Scientist: The target is a rhodanese-like domain-containing protein from Flavobacteriaceae, possibly just one domain of it: MSFLSSLFGINTKKNKAITSLNANQFKTAIATKNVQLLDVRTVSEFKSGHIKGAKNIDSFSSAFNSEIEKLDKQKAVYVYCKSGVRSKQSAKKLAAVGFTEIYNLKHGLLSYK

The starting binder is a nanobody: QVQLQESGGGLVQAGGSLRLSCAASGTNFRVKHMGWYRQAPGKEREFVATIIAGVITEYADSVKGRFTISRDNAKNTVYLQMNSLKPEDTAVYYCAVRAVILTPRRVVEDYWGQGTQVTVSS

Structure prediction before any mutation:
């Protein structure tokens, strides 16, 4: 059973702006045209290898909030990190500032091939 | 607000086919995801199929290879082509839509159709 089978849950309190995708789904979604793709890992992690086309915005940086304000809130944003933990938290911050279509890579780069 | 109009249900013999449609209409909205769920008498509502970001499809194991979900983005309409129908497919089929309401607040909401009956006779 895929995690998408519960997307439309009765009485769910989950943030409806955020959708978690597995690696194959994420790869499919970001390949179709220019997307806002965020790597929320550290600069060092980013420089050692990242998904092509990603912009690095370290989720722990004091500049994180100001950097995400520069993005287009009316467009989809795709976020990832190493394991999915930082990107899940970053997705919540993105939703809080008005993004309505956010895709998180479930399990991060560890699952991405 | 978004209104959902389902159609295409009915009575069909086992082995037959039906095509369900669900059109989302209203003002100032953008559809994110669409899907189909079903509920048989005395059972919980269960997932059938979904289409995410207009390109990603998923199916319940019980319908893989028999059902096909598709979407017409210009019409905000989702379809469910149901082939090789079995008596076990008998249920009320519900359309589900997640949409962004394009008011200044930009709210994301889920909408459910009223359901359409599919009855598959043996």
């Amino acid at each position: 059973m895929s995690f998408l089978s519960s997307l439309f849950g009765i009485n769910t309190k989950k943030n409806k702006a955020i959708t978690s995708l597995n690696a194959n789904q994420f790869k499919t979604a970001i390949a179709t045209k220019n997307v806002q793709l965020l790597d929320v890992r550290t600069v060092s992690e980013f420089k050692s290898g990242h998904i092509k086309g990603a912009k690095n915005i370290d989720s722990f940086s004091s500049a994180f909030n100001s950097e995400i304000e520069k993005l287009d809130k009316q467009k989809a944003v795709y976020v990832y990190c190493k394991s999915g933990v930082r990107s899940k938290q970053s997705a919540k911050k993105l939703a809080a500032v008005g993004f309505t279509e956010i895709y998180n890579l479930k399990h991060g780069l560890l699952s991405y091939k | 607000q978004v209104q959902l109009q389902e159609s295409g249900g009915g009575l069909v013999q086992a082995g037959g086919s039906l095509r369900l449609s669900c059109a989302a209409s209203g003002t100032n909205f953008r559809v994110k995801h669409m899907g189909w769920y079903r509920q048989a008498p005395g059972k919980e509502r269960e997932f059938v199929a979904t289409i995410i970001a207009g390109v990603i499809t998923e199916y319940a194991d019980s319908v893989k290879g028999r059902f096909t979900i598709s979407r017409d983005n210009a019409k905000n309409t989702v379809y469910l082509q149901m082939n090789s129908l079995k008596p076990e497919d008998t249920a009320v089929y519900y359309c589900a839509v997640r949409a962004v309401i394009l008011t200044p607040r930009r709210v994301v909401e889920d909408y459910w159709g009223q359901g359409t009956q599919v009855t598959v006779s043996s």

Numbering each chain sequentially, without an antibody scheme, where do they meet?

Colleague: Every structure and binding outcome here comes from computation, not measurement. The target's loop residue Phe8 lies against the binder's His33, Tyr37, Ala96, Arg98, Asp110 and Trp112. CDR3 also covers target Lys16, Ala17 and Thr100. CDR1 reaches the target's strand residues Thr19, Glu101 and Tyr103, while CDR2 extends to target Leu21 and the helical Gln25.

Scientist: What does H33F/E58F/A96P do to the nanobody?

Colleague: It is predicted to impair binding greatly. Originally, His33 hydrogen-bonds to target Thr19, Glu58 does so to target Gln25, and Ala96 touches target Phe8. Phenylalanine cannot form those side-chain bonds, and proline may distort the backbone, but the variant has no reliable pose to check.

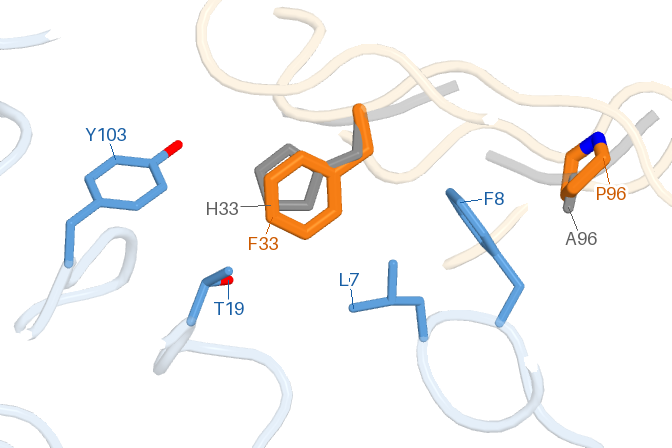
H33F and A96P near target Leu7, Phe8, Thr19 and Tyr103, with old side chains gray, new ones orange and target residues blue. In every panel, a dashed line is a polar contact in that particular model; a bond that most other predictions lack is treated as absent in the text.

Scientist: And G35F/R98K/D110F?

Colleague: By the model, it is less likely to bind than the start. Arg98 and Asp110 both lie against target Phe8 and Lys16, and Arg98 hydrogen-bonds to the backbone of target Leu7. The mutations may disturb that cluster, though their placement is uncertain.

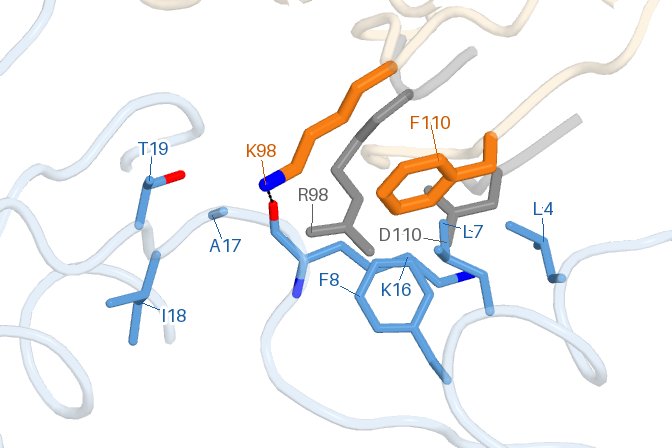
R98K and D110F beside target Leu7, Phe8 and Lys16.

Scientist: How does H33R/G35Y/A53Q fare?

Colleague: Predicted binding is about the same. The pose shifts, with Tyr35 meeting target Gly9 and Ile10 and Gln53 hydrogen-bonding to target Tyr78. However, Arg33 only grazes target Thr19, and binder Glu109 loses its salt bridge to target Lys16. Gains may offset losses, and the start remains the running best.

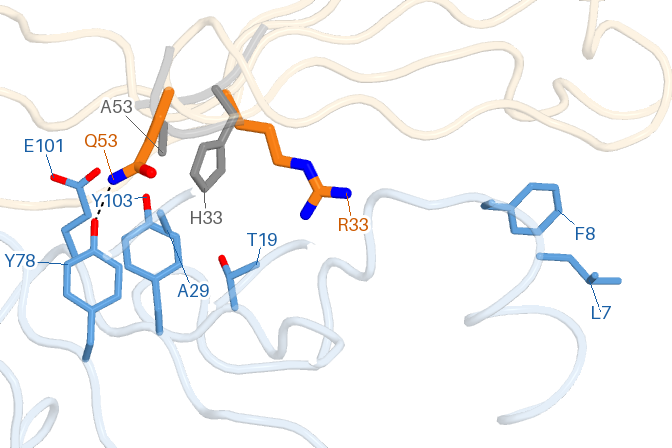
A53Q and H33R with target Thr19, Tyr78 and Tyr103.

Scientist: What about L102R, in CDR3?

Colleague: It leaves predicted binding essentially unchanged. Neither leucine nor arginine makes a lasting target contact here, which probably explains why the added charge is tolerated.

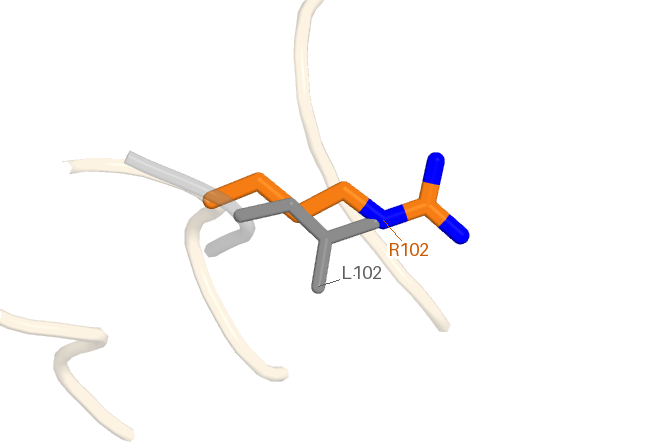
L102R, with no target residue close enough to draw.

Scientist: And R106N, in the same loop?

Colleague: The model finds it about as likely to bind. Arg106 skims target Gln74 and Thr100, whereas Asn106 hydrogen-bonds to that glutamine. Binder Asp110 also gains a salt bridge to target Lys16, yet the additions bring no clear benefit.

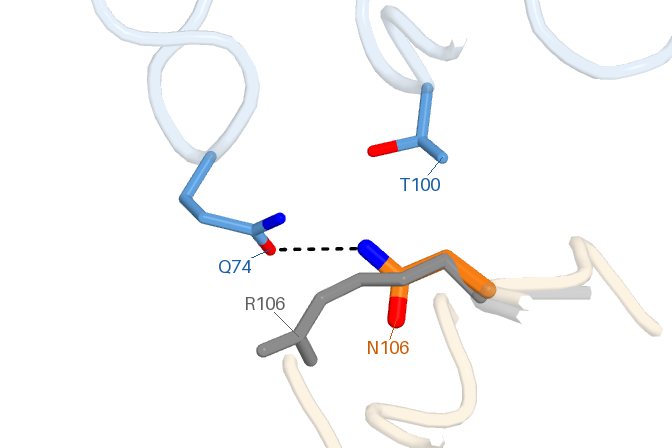
R106N near target Gln74 and Thr100.

Scientist: What happens with R98Y?

Colleague: Binding is predicted to be severely impaired, and no dependable pose emerges. Arginine's flexible chain lies along target Phe8 and Lys16, and the residue hydrogen-bonds to the backbone of target Leu7. A rigid tyrosine ring probably cannot reproduce that arrangement.

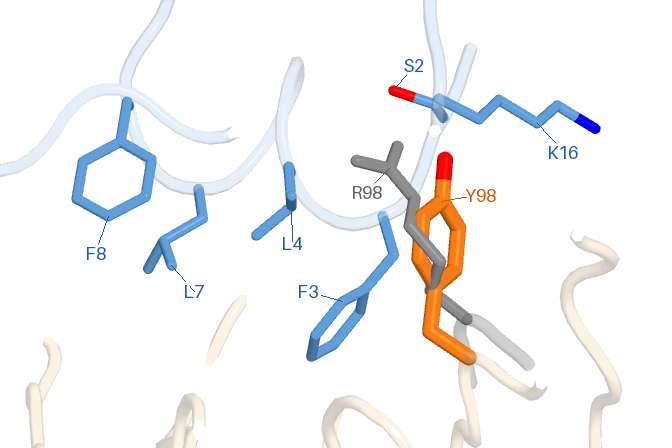
R98Y among target Leu7, Phe8 and Lys16.

Scientist: And A96S, at the base of CDR3?

Colleague: There is no real change in predicted binding. Serine touches target Phe8 as alanine does, suggesting that a small polar residue also fits. The start is still the running best.

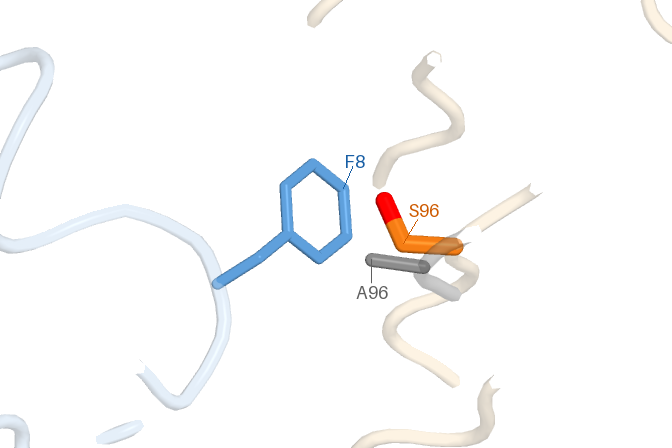
A96S beside target Phe8.

Scientist: What comes of T57K/P104R/R106S?

Colleague: This is predicted to improve binding and becomes the running best. Positions 57 in CDR2 and 104 in CDR3 have no stable target contact before or after, and Ser106 only brushes target Thr100. Elsewhere, framework Tyr37 gains a hydrogen bond to the backbone of target Leu4, and Asp110 forms a salt bridge with target Lys16. That bridge also appears in neutral variants, so the contacts do not fully explain the gain, and no single mutation can be credited.

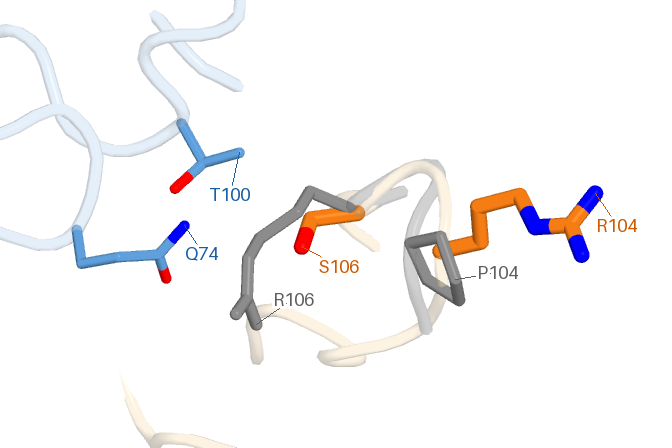
R106S and P104R, with target Gln74 and Thr100.

Scientist: With those carried forward, what does I52V do?

Colleague: It makes binding less likely, by the model. In CDR2, Ile52 rests on target Leu7, while the shorter valine merely grazes target Leu21 and Tyr103. Binder His33 and Tyr37 also lose contacts with the target's N-terminal segment, so one methyl group may help seat that stretch.

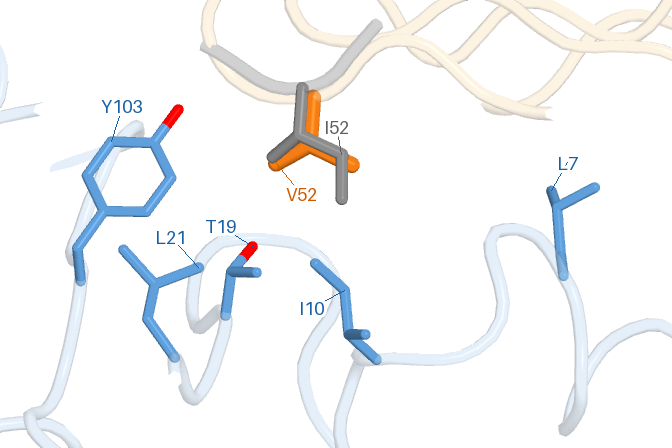
I52V near target Leu7, Leu21 and Tyr103.

Scientist: How about R30D/G35H/D110G?

Colleague: The prediction is impaired binding. In the running best, Arg30 hydrogen-bonds to the backbone of target Gln74, but neither Asp30 nor His35 holds a contact. Gly110 gives up aspartate's packing and its salt bridge to target Lys16. Binder Lys32 also trades its bonds to the target backbone for a salt bridge with target Glu101, so several losses could contribute.

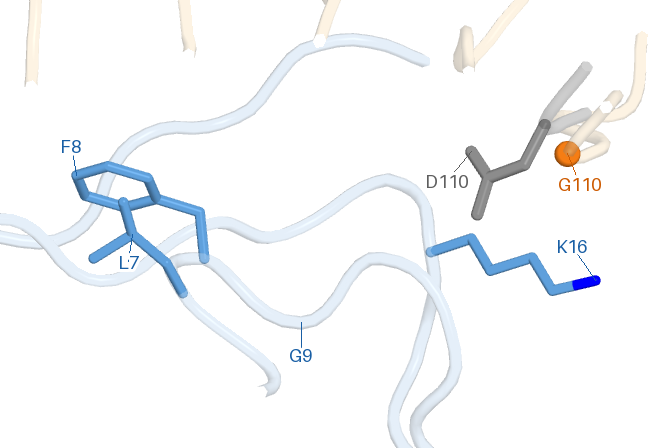
D110G beside target Phe8 and Lys16.

Scientist: And D110E alone?

Colleague: It is predicted to impair binding. Glutamate keeps the charge but loses the bridge to target Lys16 and scarcely reaches target Phe8, while binder His33 loses its bond to target Thr19. Side-chain length seems to matter here.

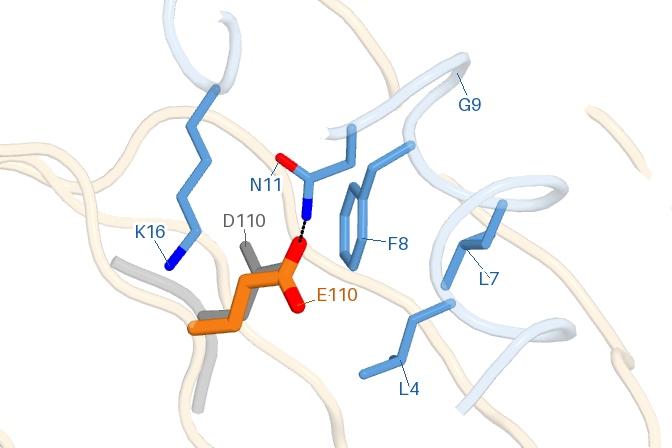
D110E with target Leu7, Phe8 and Lys16.

Scientist: What about K32N/V100Y/D110L?

Colleague: Modelled binding stays level with the running best. Asn32 keeps lysine's hydrogen bond to the backbone of target Thr100 but drops those to target Lys16 and Ala17. Tyr100 adds packing against target Ala17, and Leu110 loses the salt bridge. The pose shifts and new hydrogen bonds form elsewhere, perhaps compensating. These mutations are not kept.

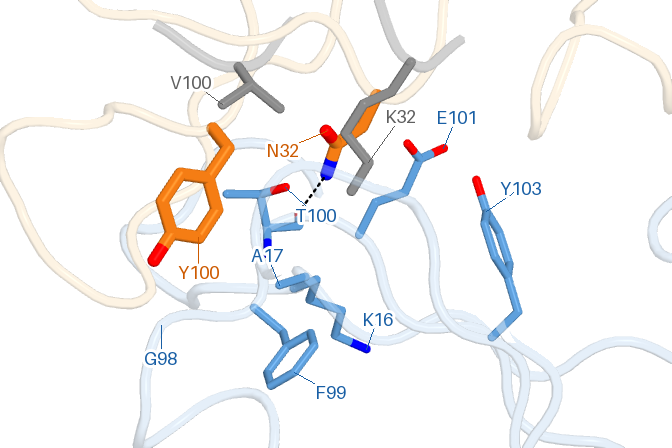
K32N and V100Y near target Lys16, Ala17, Thr100 and Glu101.

Scientist: And G35R/S106H/D110T?

Colleague: That variant is far less likely to bind, by the model, and cannot be placed reliably. Gly35 sits close to target Phe8, where arginine would add bulk and charge, and threonine cannot replace Asp110's salt bridge. Either could contribute.

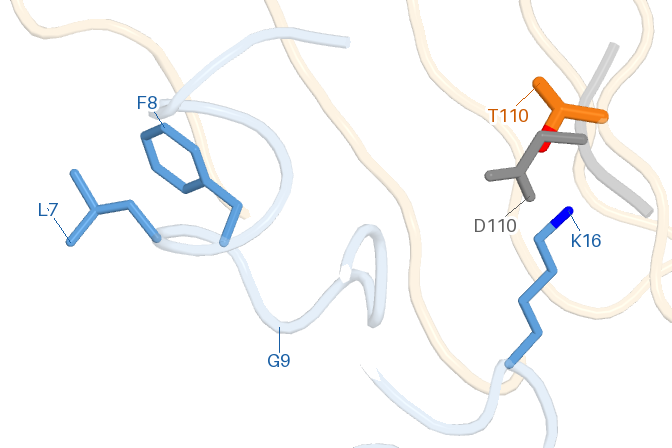
D110T near target Phe8 and Lys16.

Scientist: How does R30Y/V100E/V108T do?

Colleague: Predicted binding is sharply impaired. Both CDR3 valines rest on target Thr100, and Val108 also covers target Lys16 and Ala17. Polar replacements may spoil this packing, but without a trustworthy pose, their effect and that of losing Arg30 remain unclear.

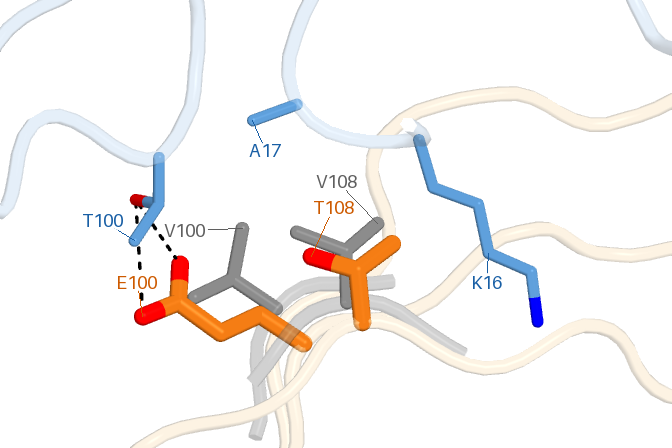
V108T and V100E with target Lys16, Ala17 and Thr100.

Scientist: What of I56D/R98T/L102I?

Colleague: The model makes binding much less likely, with no settled pose. Ile56 in CDR2 lies across target Leu21, Gln25, Thr28 and Ala29, where burying a charged aspartate would probably be costly. Arg98 is lost too, so the causes cannot be separated.

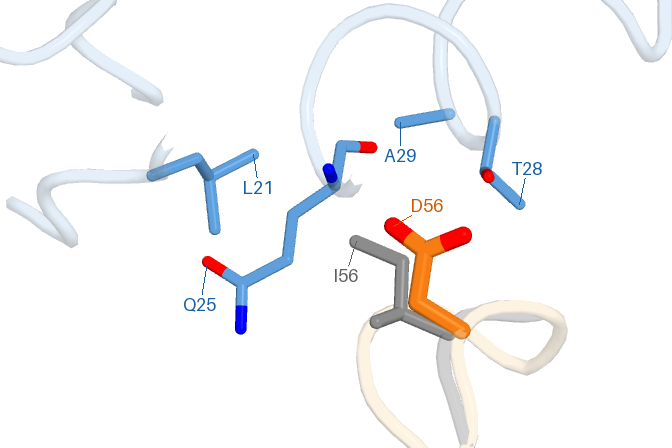
I56D laid onto the earlier design's pose, beside target Leu21, Gln25, Thr28 and Ala29.

Scientist: And K32I, in CDR1?

Colleague: It is predicted to improve binding and joins the running best. Isoleucine gives up lysine's hydrogen bonds to the backbone of target Lys16, Ala17 and Thr100 but stays against target Glu101. Binder Arg98 gains packing with target Leu7. Perhaps those bonds do not repay the cost of stripping water from a charged lysine.

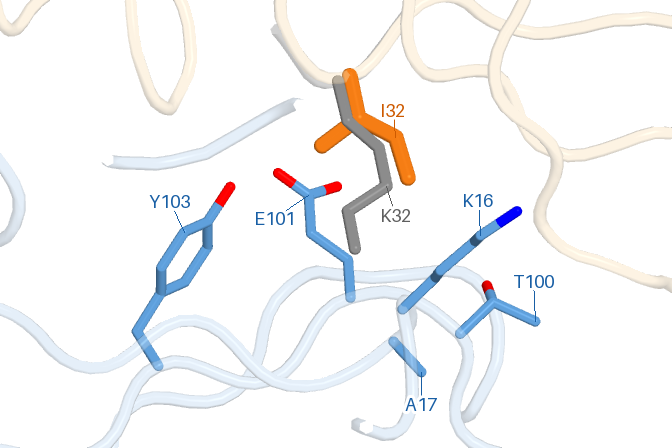
K32I among target Lys16, Ala17, Thr100 and Glu101.

Scientist: From there, what does N28G/S106G/E109K do?

Colleague: Binding becomes less likely, by the model. Positions 28 and 106 have little or no target contact either way, but Glu109's salt bridge to target Lys16 disappears, as does Arg98's bond to target Leu7. Charge reversal is a plausible cause, though the glycines may also loosen their loops.

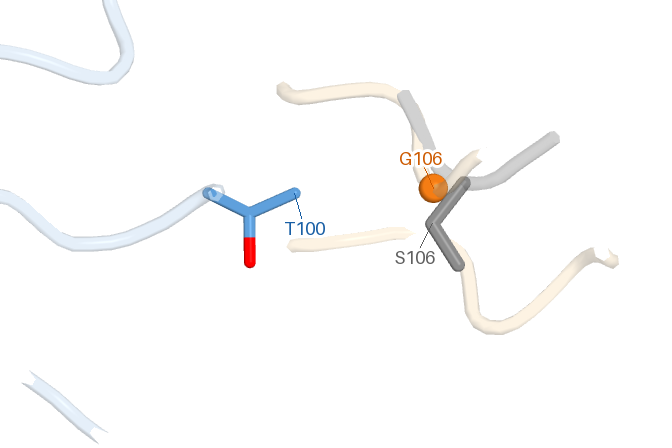
S106G beside target Thr100.

Scientist: How about I52Y/A96L/D110T?

Colleague: It is predicted to impair binding heavily. Tyr52 turns light contacts into packing against target Leu21 and Tyr103 and a hydrogen bond to target Gln25. However, positions 96 and 110 both leave target Phe8, and binder His33 loses target Thr19 and Tyr103. The central losses seem to outweigh the gains.

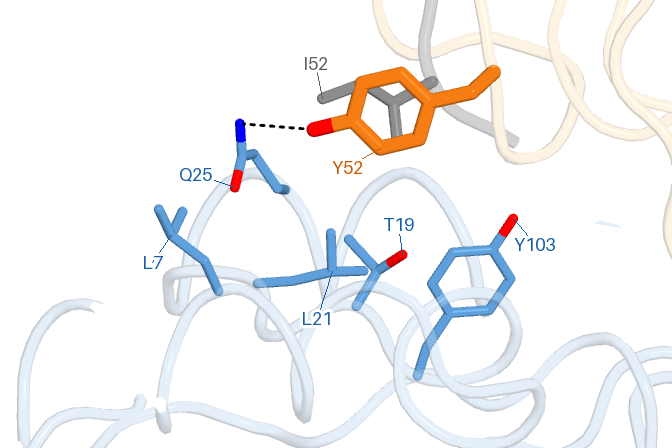
I52Y with target Leu21, Gln25 and Tyr103.

Scientist: And G35A/V55E/V100Y?

Colleague: By the model, this is far less likely to bind. Ala35 packs against target Phe8, Tyr100 keeps valine's contact with target Thr100, and Glu55 grazes target Thr28 on the helix that Val55 skims. Binder Ile56 loses target Thr28 and Val108 loses target Ala17, but these modest changes hardly explain so large a drop.

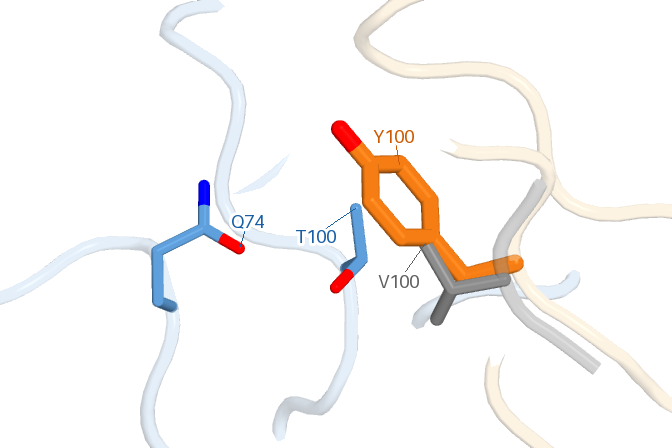
V100Y near target Gln74 and Thr100.

Scientist: Which design comes out best overall?

Colleague: The one carrying K32I/T57K/P104R/R106S: QVQLQESGGGLVQAGGSLRLSCAASGTNFRVIHMGWYRQAPGKEREFVATIIAGVIKEYADSVKGRFTISRDNAKNTVYLQMNSLKPEDTAVYYCAVRAVILTRRSVVEDYWGQGTQVTVSS

It is predicted to be far more likely to bind than the start, with moderate confidence in its modelled interface.

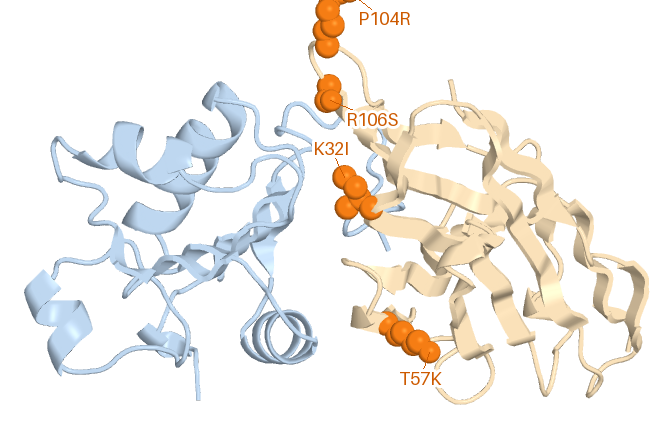
The final complex, with the target pale blue, the binder pale orange and side chains that differ from the start as orange spheres.

Scientist: So what does this target want from a binder?

Colleague: The predictions favor enclosing target Leu7 and Phe8 with the binder's His33, aromatic Tyr37 and Trp112, a small residue at 96, Arg98 and the short, acidic Asp110. Around that center, they favor hydrophobic packing from Ile32, Ile56, Val100 and Val108, and isoleucine over valine at 52. The best design also pairs Arg30 with target Glu101 and Glu109 with target Lys16, and keeps hydrogen bonds from His33 to target Thr19 and Glu58 to target Gln25.

Single mutations give the clearest evidence, supporting isoleucine over lysine at binder position 32 and arguing against Tyr98, Glu110 and Val52. Combined mutations suggest, less firmly, avoiding acids at 56 and 100, lysine at 109, and proline or bulk at 96. Positions 102 and 106 appear more forgiving, and an extra hydrogen bond does not by itself improve predicted binding.